# Fitting an antibody to a YbaB/EbfC surface

How can an antibody grip a surface that mixes charged arginines, small polar residues and scattered hydrophobic side chains? That is the problem posed by this site on a YbaB/EbfC DNA-binding family protein from Tsukamurella. All structures and outcomes here are computed predictions, not laboratory measurements.

Target sequence: MSIATSTNGGLRVRANDQGTPLQITIEPGELRREPQELANAIVRLCAEAATSAGLARRAELERAGVAEPVLRALRLPEPPPRTPSAVVDEGIDSWLRRG

Starting antibody Fv: VH: QVQLVQSGAEVKKPGASVKVSCKASGYTFTSYIMHWVRQAPGQGLEWMGYIVAKNGGTSYNEKFKGKATMTSDTSASTAYMELSSLRSDDTAVYYCARETLSHDSVLDYWGQGTTVTVSS VL: DIVMTQSPSTLSASVGDRVTITCKASQSIGSSLAWYQQKPGKAPKLLISDASTLESGVPSRFSGSGSGTEFTLTISSLQPDDFATYFCQQTFQLPATFGQGTKLEIK

Predicted complex (target, then binder):
């Protein structure tokens, strides 16, 4: 399971270990947005949740000793190259946010 | 062995501020949402808000907007809550609690609580 | 805000009794309800999520049921360790409000 949340906390997507969205939460205030804008935000969060699920799965397999060629064959996302922790970009290091 | 360890008890005078910490261990801090819940003496539980560890996003109970400020430090796996302009009715135990990955707002692990006492 | 009302406020019972605590929501919340146990001086402990799903490590004598606006927590055979205060929480929408609590005391 993984979660992606909008920065104002009004939208949340939960995905399973395969990255499939299982639940979308919309706080009532979000219903004031233009409908297509809201839809696009939800699609973006679904993609974020899927990437997070894949990164978590990759990390689990790496801890279990699974070799890189196998990880590639499973089509798991690769972690982004790490920029040193900068205060300005804290919380933006997700694969989705960089892709 | 998920664990949330909170900072120690605080005694403050009205008008002061306090910052409570909640250090997480035994899980990937940035994969979860952290909630704050208070309990005034002899009273029930009151939901205050949450912070998304990954991106710093917050949601506050309207009652605590302007009173509470929630932040986190991902490199230290620590969540914080600052209470400003303290009044005697802010006297309570303040808990951090982790949200499950399976259900919104369901809190599977709790810190031990931080007692904040506000008296003149 | 969704108001959660527990009954009774205090319940006296003996070891071995079957006890039931009720939680009522001011609007339908589907099955989005959690139950917590809290002992004096301790943090709450999650017992049940999603109205009826027992949390890992929680004894099977605890059960939850209900949907919509009315929910129950049942302890089938009360044990000494079960004397505590119990809270329901709706998890349907923010703010994720709690019931006022039910104190379960030894008779």
């Amino acid at each position: 399971m993984s979660i992606a949340t909008s920065t104002n906390g009004g939208l949340r997507v939960r995905a399973n270990d395969q990255g499939t969205p299982l639940q979308i939460t919309i706080e009532p205030g979000e219903l004031r947005r233009e409908p297509q804008e809201l839809a696009n935000a939800i699609v973006r969060l679904c993609a974020e949740a899927a990437t997070s699920a894949g990164l978590a799965r990759r990390a689990e397999l790496e801890r279990a000793g699974v070799a890189e060629p196998v990880l590639r064959a499973l089509r798991l996302p690769e972690p982004p190259p790490r920029t040193p922790s900068a205060v300005v970009d804290e919380g933006i290091d997700s694969w989705l946010r960089r892709g | 062995q998920v664990q949330l360890v909170q900072s120690g008890a605080e005694v403050k005078k009205p008008g002061a501020s306090v910052k409570v910490s909640c250090k997480a261990s035994g899980y990937t801090f940035t994969s979860y949402i952290m909630h704050w819940v208070r309990q005034a003496p002899g009273q029930g539980l009151e939901w205050m808000g949450y912070i998304v560890a990954k991106n710093g996003g917050t949601s506050y109970n309207e009652k605590f907007k302007g009173k509470a400020t929630m932040t986190s430090d991902t490199s230290a796996s620590t969540a914080y809550m600052e209470l400003s302009s303290l009044r005697s009715d802010d006297t309570a135990v303040y808990y951090c609690a982790r949200e499950t990955l399976s259900h919104d707002s369901v809190l599977d692990y709790w810190g031990q609580g931080t007692t904040v006492t506000v008296s003149s | 805000d969704i108001v959660m009302t527990q009954s009774p406020s205090t319940l006296s019972a003996s070891v071995g009794d079957r006890v039931t605590i009720t939680c009522k929501a001011s609007q339908s919340i589907g099955s989005s309800l959690a139950w917590y146990q809290q002992k004096p001086g301790k943090a709450p402990k999650l017992l049940i999520s999603d109205a009826s799903t027992l949390e890992s490590g929680v004894p099977s004598r605890f059960s939850g049921s209900g949907s919509g606006t009315e929910f129950t927590l049942t302890i089938s055979s009360l044990q000494p360790d079960d004397f505590a205060t119990y809270f329901c929480q709706q998890t349907f929408q923010l703010p994720a409000t709690f019931g006022q609590g039910t104190k379960l005391e030894i008779k």

Numbering runs sequentially along each chain. Binder residues carry VH or VL, and unmarked residues are the target's. Each mutant is compared with the parent, the best design so far.

## 1. VH I33V

VH I33, in CDR-H1, rests against the target strand residues I3 and R12. How does valine change binding?

It erodes predicted binding, and the parent stays. No reliable pose emerges, but losing a methyl group may loosen the packing.

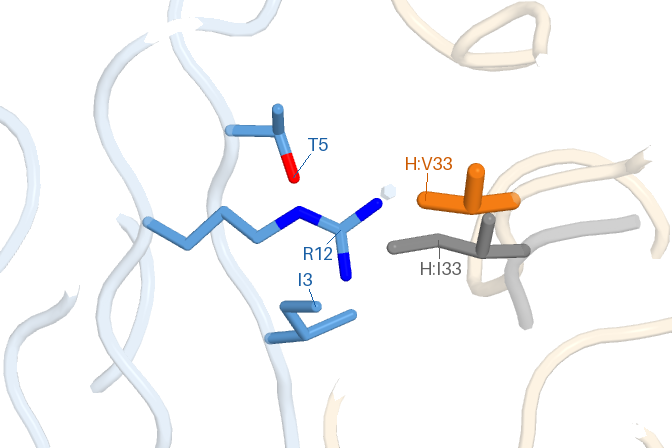
VH I33V near I3, T5 and R12, with the old side chain gray, the new one orange and target residues blue. Dashes in these pictures mark polar contacts in a single prediction; the text goes by what most predictions agree on, which may be fewer bonds.

## 2. VH T58K / VL L94I

VH T58, in CDR-H2, grazes the T7–G9 loop, while VL L94, in CDR-L3, lies against E27. How does this mutant fare?

It is predicted to fare better and becomes the parent. The mutated positions make much the same contacts, but hydrogen bonds appear from VH Y50 to E27 and from VH N55 to the S6 backbone. Neither mutation can be credited alone.

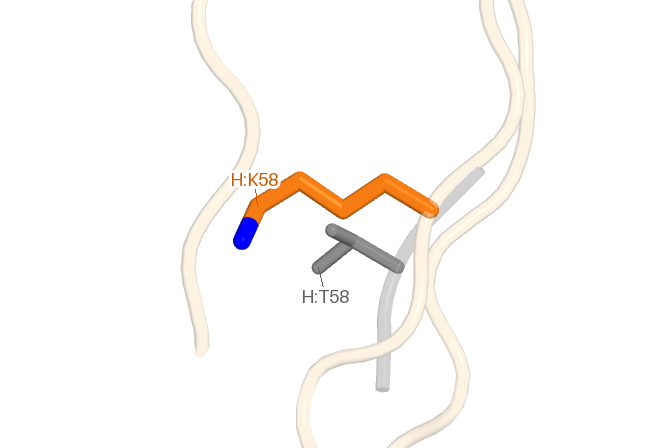
VH T58K, with no target residue close enough to draw.

## 3. VH Y50F

VH Y50, in CDR-H2, leans on R12 and hydrogen-bonds to E27 and the G9 backbone. How does phenylalanine stack up?

It comes out ahead in the prediction and is carried forward. The ring packs against G9 and R12, and backbone hydrogen bonds join VH K58 to T7 and VL I94 to E27. The hydroxyl's bonds are gone, as is VH N55's to S6. Ring packing apparently matters more here than a hydroxyl, which is costly to strip of water.

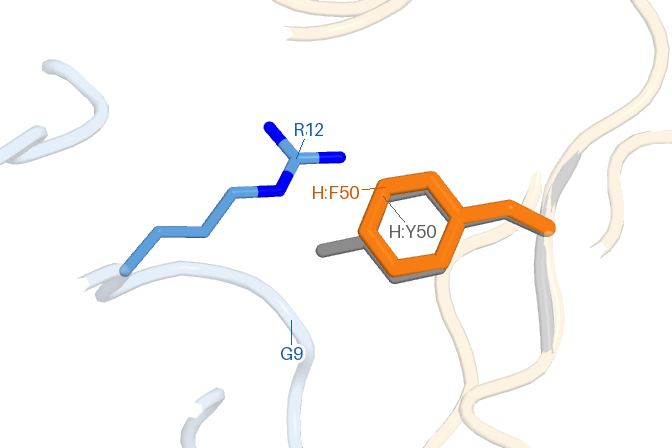
VH Y50F beside G9 and R12, with the old binder laid onto the new pose.

## 4. VH G57N/T100Y/D104K

VH G57 skims T7. In CDR-H3, VH T100's backbone hydrogen-bonds to R14, while VH D104 forms salt bridges with R12 and R14 and hydrogen-bonds to T25. Would these mutations raise or lower binding?

They are expected to lower it sharply, and no dependable pose results. Lysine facing two arginines suggests charge repulsion, though the other mutations may contribute.

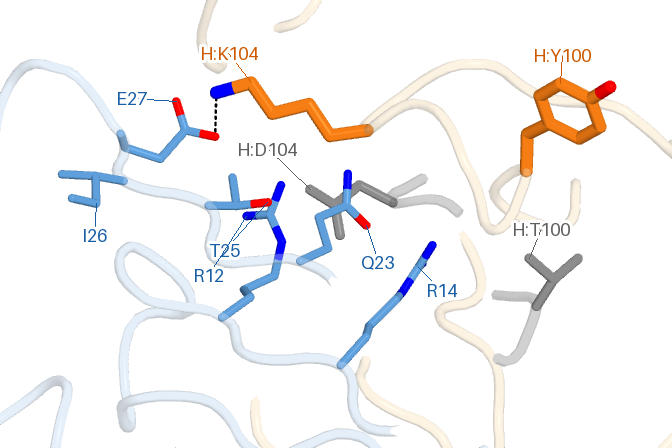
VH T100Y/D104K near R12, R14, Q23 and T25.

## 5. VH K54Y

VH K54, in CDR-H2, hydrogen-bonds to S52 on a target helix. With tyrosine there, how would affinity compare?

Predicted affinity is lower than the parent's. Tyrosine bonds to the T5 backbone instead, perhaps a poor exchange for the flexible lysine's link to the helix.

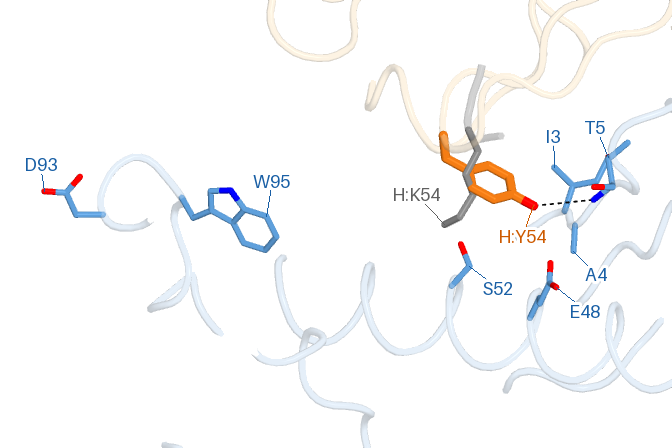
VH K54Y among T5, E48, S52 and D93.

## 6. VH T28E/T100Y

VH T28, in CDR-H1, makes no lasting target contact, and VH T100 holds R14 through its backbone. What happens to complex formation?

It is predicted to be disfavoured. VH Y100 keeps the backbone bond, but VH E99 loses its R12 salt bridge, VH H103 its R14 hydrogen bond and VH D104 its R12 packing. Tyrosine's bulk may disturb CDR-H3, although its effect is not isolated.

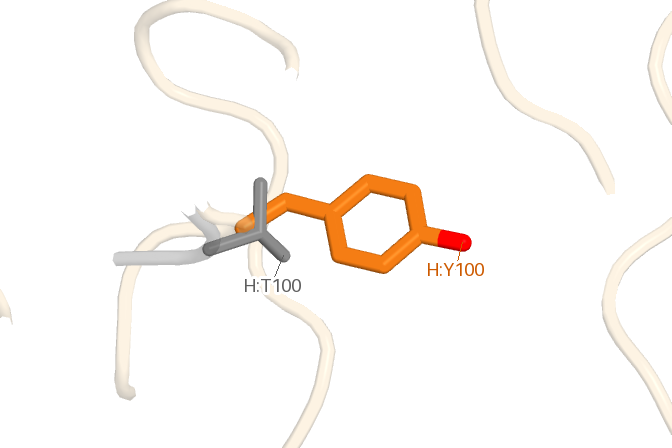
VH T100Y, with no target residue near enough to show.

## 7. VH V52F / VL Q93R/I94L

VH V52 sits against T5, VL Q93 against P28 and VL I94 against E27. How do these mutations change binding?

They boost predicted binding, giving a new parent. VH F52 covers I3 as well as T5, and both VL positions keep their contacts. VH E99's salt bridge to R12 and VH D104's packing there are lost. Broader hydrophobic contact may compensate, but the gain belongs to the set.

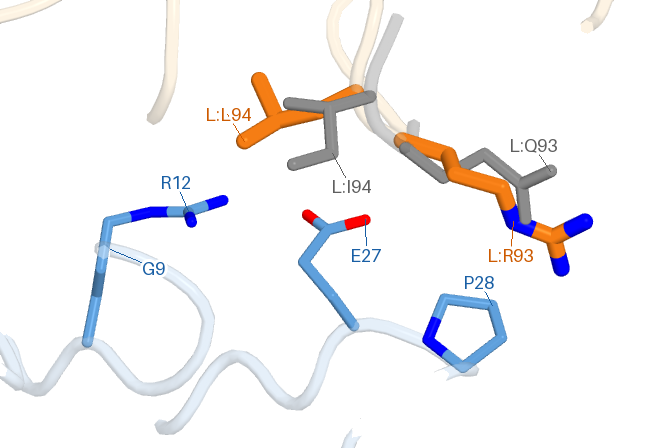
VL Q93R/I94L near G9, R12, E27 and P28.

## 8. VH K58T/S102W

VH K58 pairs backbone to backbone with T7, and VH S102, in CDR-H3, brushes M1, R14 and Q23. How does this mutant fare?

About equally, by prediction, so the parent stays. VH T58 keeps the T7 bond, which needs no side-chain atoms. VH W102 packs against M1, while VH I33 and VH N55 gain contacts with T5, without evident net benefit.

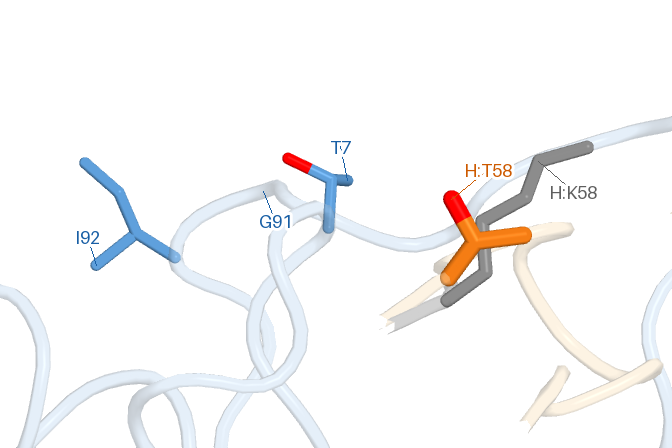
VH K58T beside T7, G91 and I92.

## 9. VH F50S/F52W/G56Y

VH F50 covers G9 and R12, VH F52 covers I3 and T5, and VH G56 has no steady partner. How does this CDR-H2 mutant stack up?

It falls far behind in predicted binding, with no trustworthy pose. Removing one ring while adding bulk nearby plausibly spoils the fit.

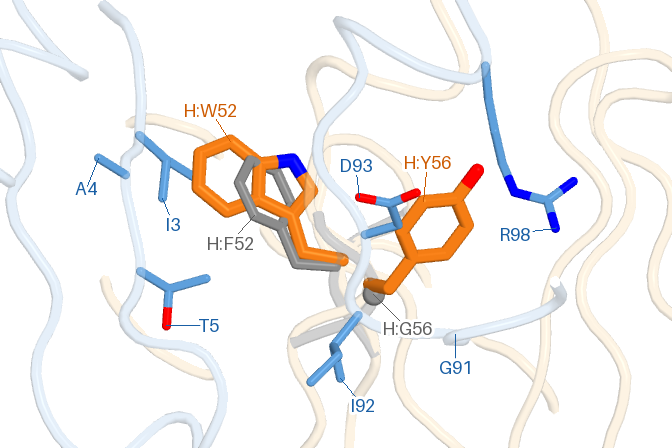
VH F52W/G56Y laid onto the parent's pose, near I3, A4 and T5.

## 10. VH S31T/G57Q

VH S31, in CDR-H1, just reaches I3, and VH G57 skims S6 and T7. Would this pair raise or lower binding?

It is expected to lower it greatly, leaving the pose uncertain. Glycine may provide clearance or a backbone shape that glutamine cannot, though VH S31T could also matter.

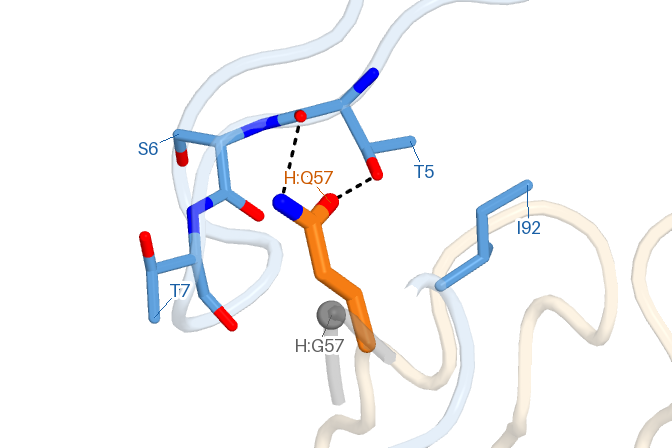
VH G57Q beside T5, S6, T7 and I92.

## 11. VH F52M/N55S

VH F52 lies over I3 and T5, and VH N55 hydrogen-bonds to the T5 backbone. With both replaced, how would affinity compare?

Modelled affinity is far lower, and the binder cannot be placed reliably. Methionine lacks the flat ring and serine has less reach, so both holds on this strand may weaken.

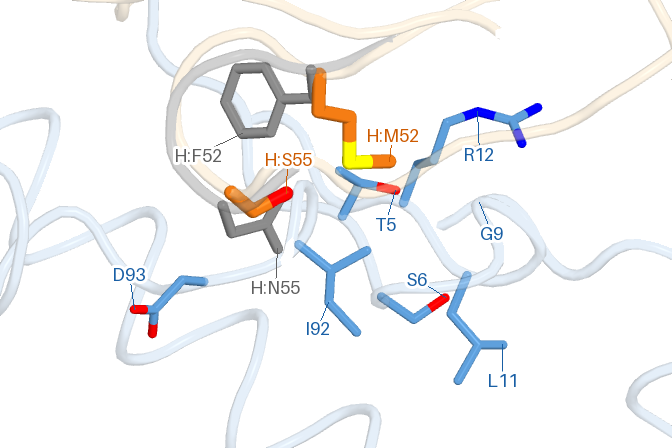
VH F52M/N55S laid onto the parent's pose, near T5, S6 and R12.

## 12. VH I33V/K54H/N55F

VH I33 now only grazes I3 and R12, while VH K54 bonds to S52 and VH N55 to the T5 backbone. How does complex formation respond?

It is predicted to be strongly disfavoured, with no convincing pose. Phenylalanine cannot replace asparagine's side-chain hydrogen bonding, and VH I33V was already unfavourable alone, so several losses may combine.

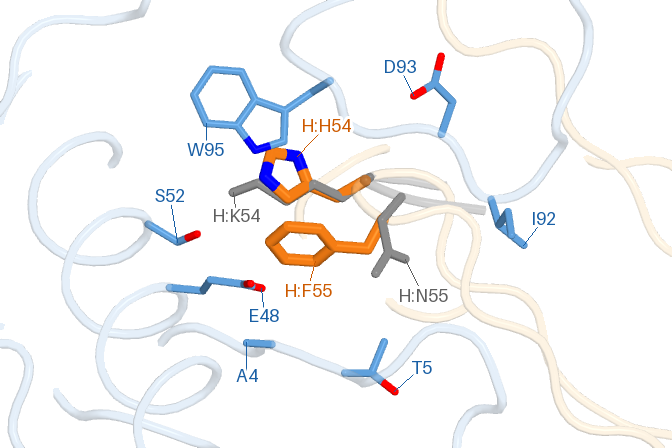
VH K54H/N55F laid onto the parent's pose, near T5, E48 and S52.

## 13. VH H103W

VH H103, in CDR-H3, makes only glancing contact with R14. How does tryptophan change binding?

It severely erodes predicted binding. VH W103 gains a backbone hydrogen bond to Q23 and VH S105 bonds to R14, but VH D104 loses both salt bridges and its T25 hydrogen bond. The larger ring probably rearranges the loop, displacing the aspartate.

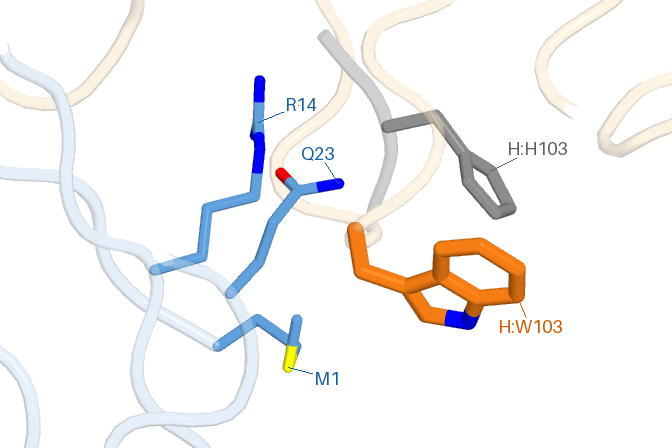
VH H103W beside M1, R14 and Q23.

## 14. VH G56I/D104I

VH G56 has no stable target contact, whereas VH D104 engages R12, R14 and T25. How do two isoleucines fare?

Far worse, by prediction, and the pose is unresolved. Isoleucine cannot pair with the arginines, a likely cause, although replacing glycine may also strain CDR-H2.

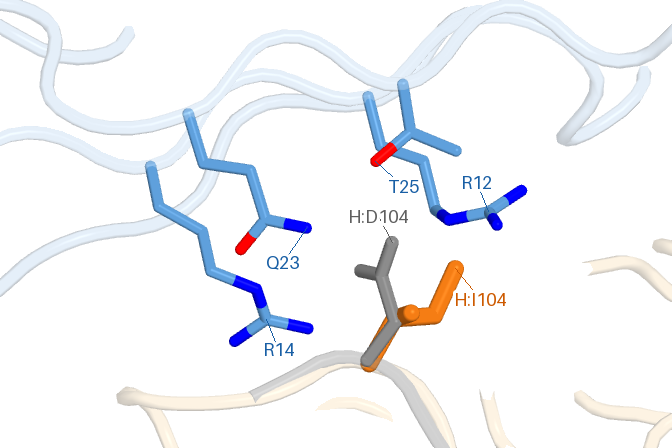
VH D104I laid onto the parent's pose, near R12, R14, Q23 and T25.

## 15. VH S31H/N55Y

VH S31 lightly touches I3, and VH N55 bonds to the T5 backbone. How does this mutant stack up?

It trails far behind in predicted binding. The pose shifts: VH Y55 lies against A4 and E48, VH H31 finds no steady partner, and VH D104 stops packing against T25. The new ring contacts seem a poor substitute for asparagine's hydrogen bond, though neither mutation is isolated.

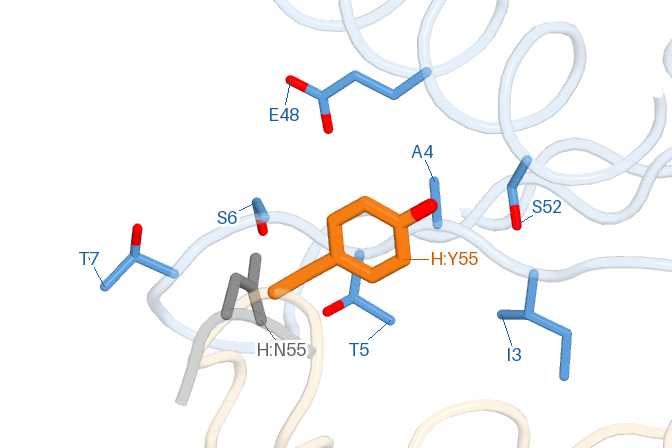
VH N55Y near A4, T5, E48 and S52.

## What this target wants from a binder

The best design is mutant 7, predicted to bind far better than the start. It carries VH Y50F/V52F/T58K and VL Q93R, with VL L94 restored.

Its sequence: VH: QVQLVQSGAEVKKPGASVKVSCKASGYTFTSYIMHWVRQAPGQGLEWMGFIFAKNGGKSYNEKFKGKATMTSDTSASTAYMELSSLRSDDTAVYYCARETLSHDSVLDYWGQGTTVTVSS VL: DIVMTQSPSTLSASVGDRVTITCKASQSIGSSLAWYQQKPGKAPKLLISDASTLESGVPSRFSGSGSGTEFTLTISSLQPDDFATYFCQQTFRLPATFGQGTKLEIK

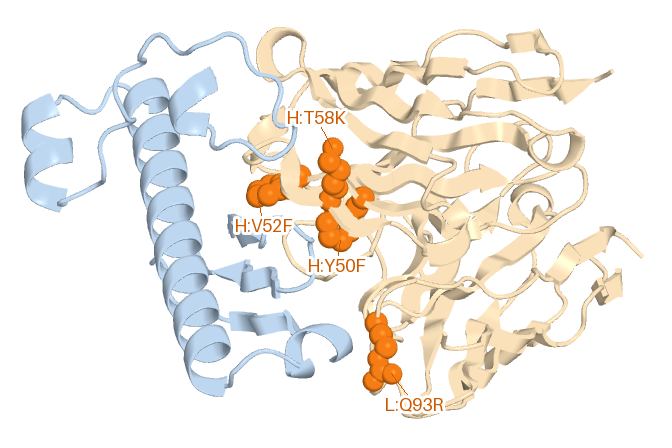
The final complex, with the target pale blue, the binder pale orange and side chains that differ from the start as orange spheres.

The predictions favor acidic side chains facing the target's arginines: VH D104 bridges R12 and R14, and VH E99 pairs with R14. The backbones of VH T100 and VH L101 also hold R14, while that leucine covers M1 and I3.

In CDR-H2, they favor phenylalanine over tyrosine at VH 50 and, less certainly, phenylalanine at VH 52. Polar VH K54 and VH N55 supply hydrogen bonds to S52 and T5. VH 58 holds T7 through its backbone as either lysine or threonine, while VL R93 and VL L94 pack against P28 and E27.

The predictions argue against shortening VH I33, tyrosine at VH 54 and tryptophan at VH 103. On the evidence of combined mutations only, they also discourage removing the charge of VH D104, replacing VH N55, and enlarging VH G56, VH G57 or VH T100.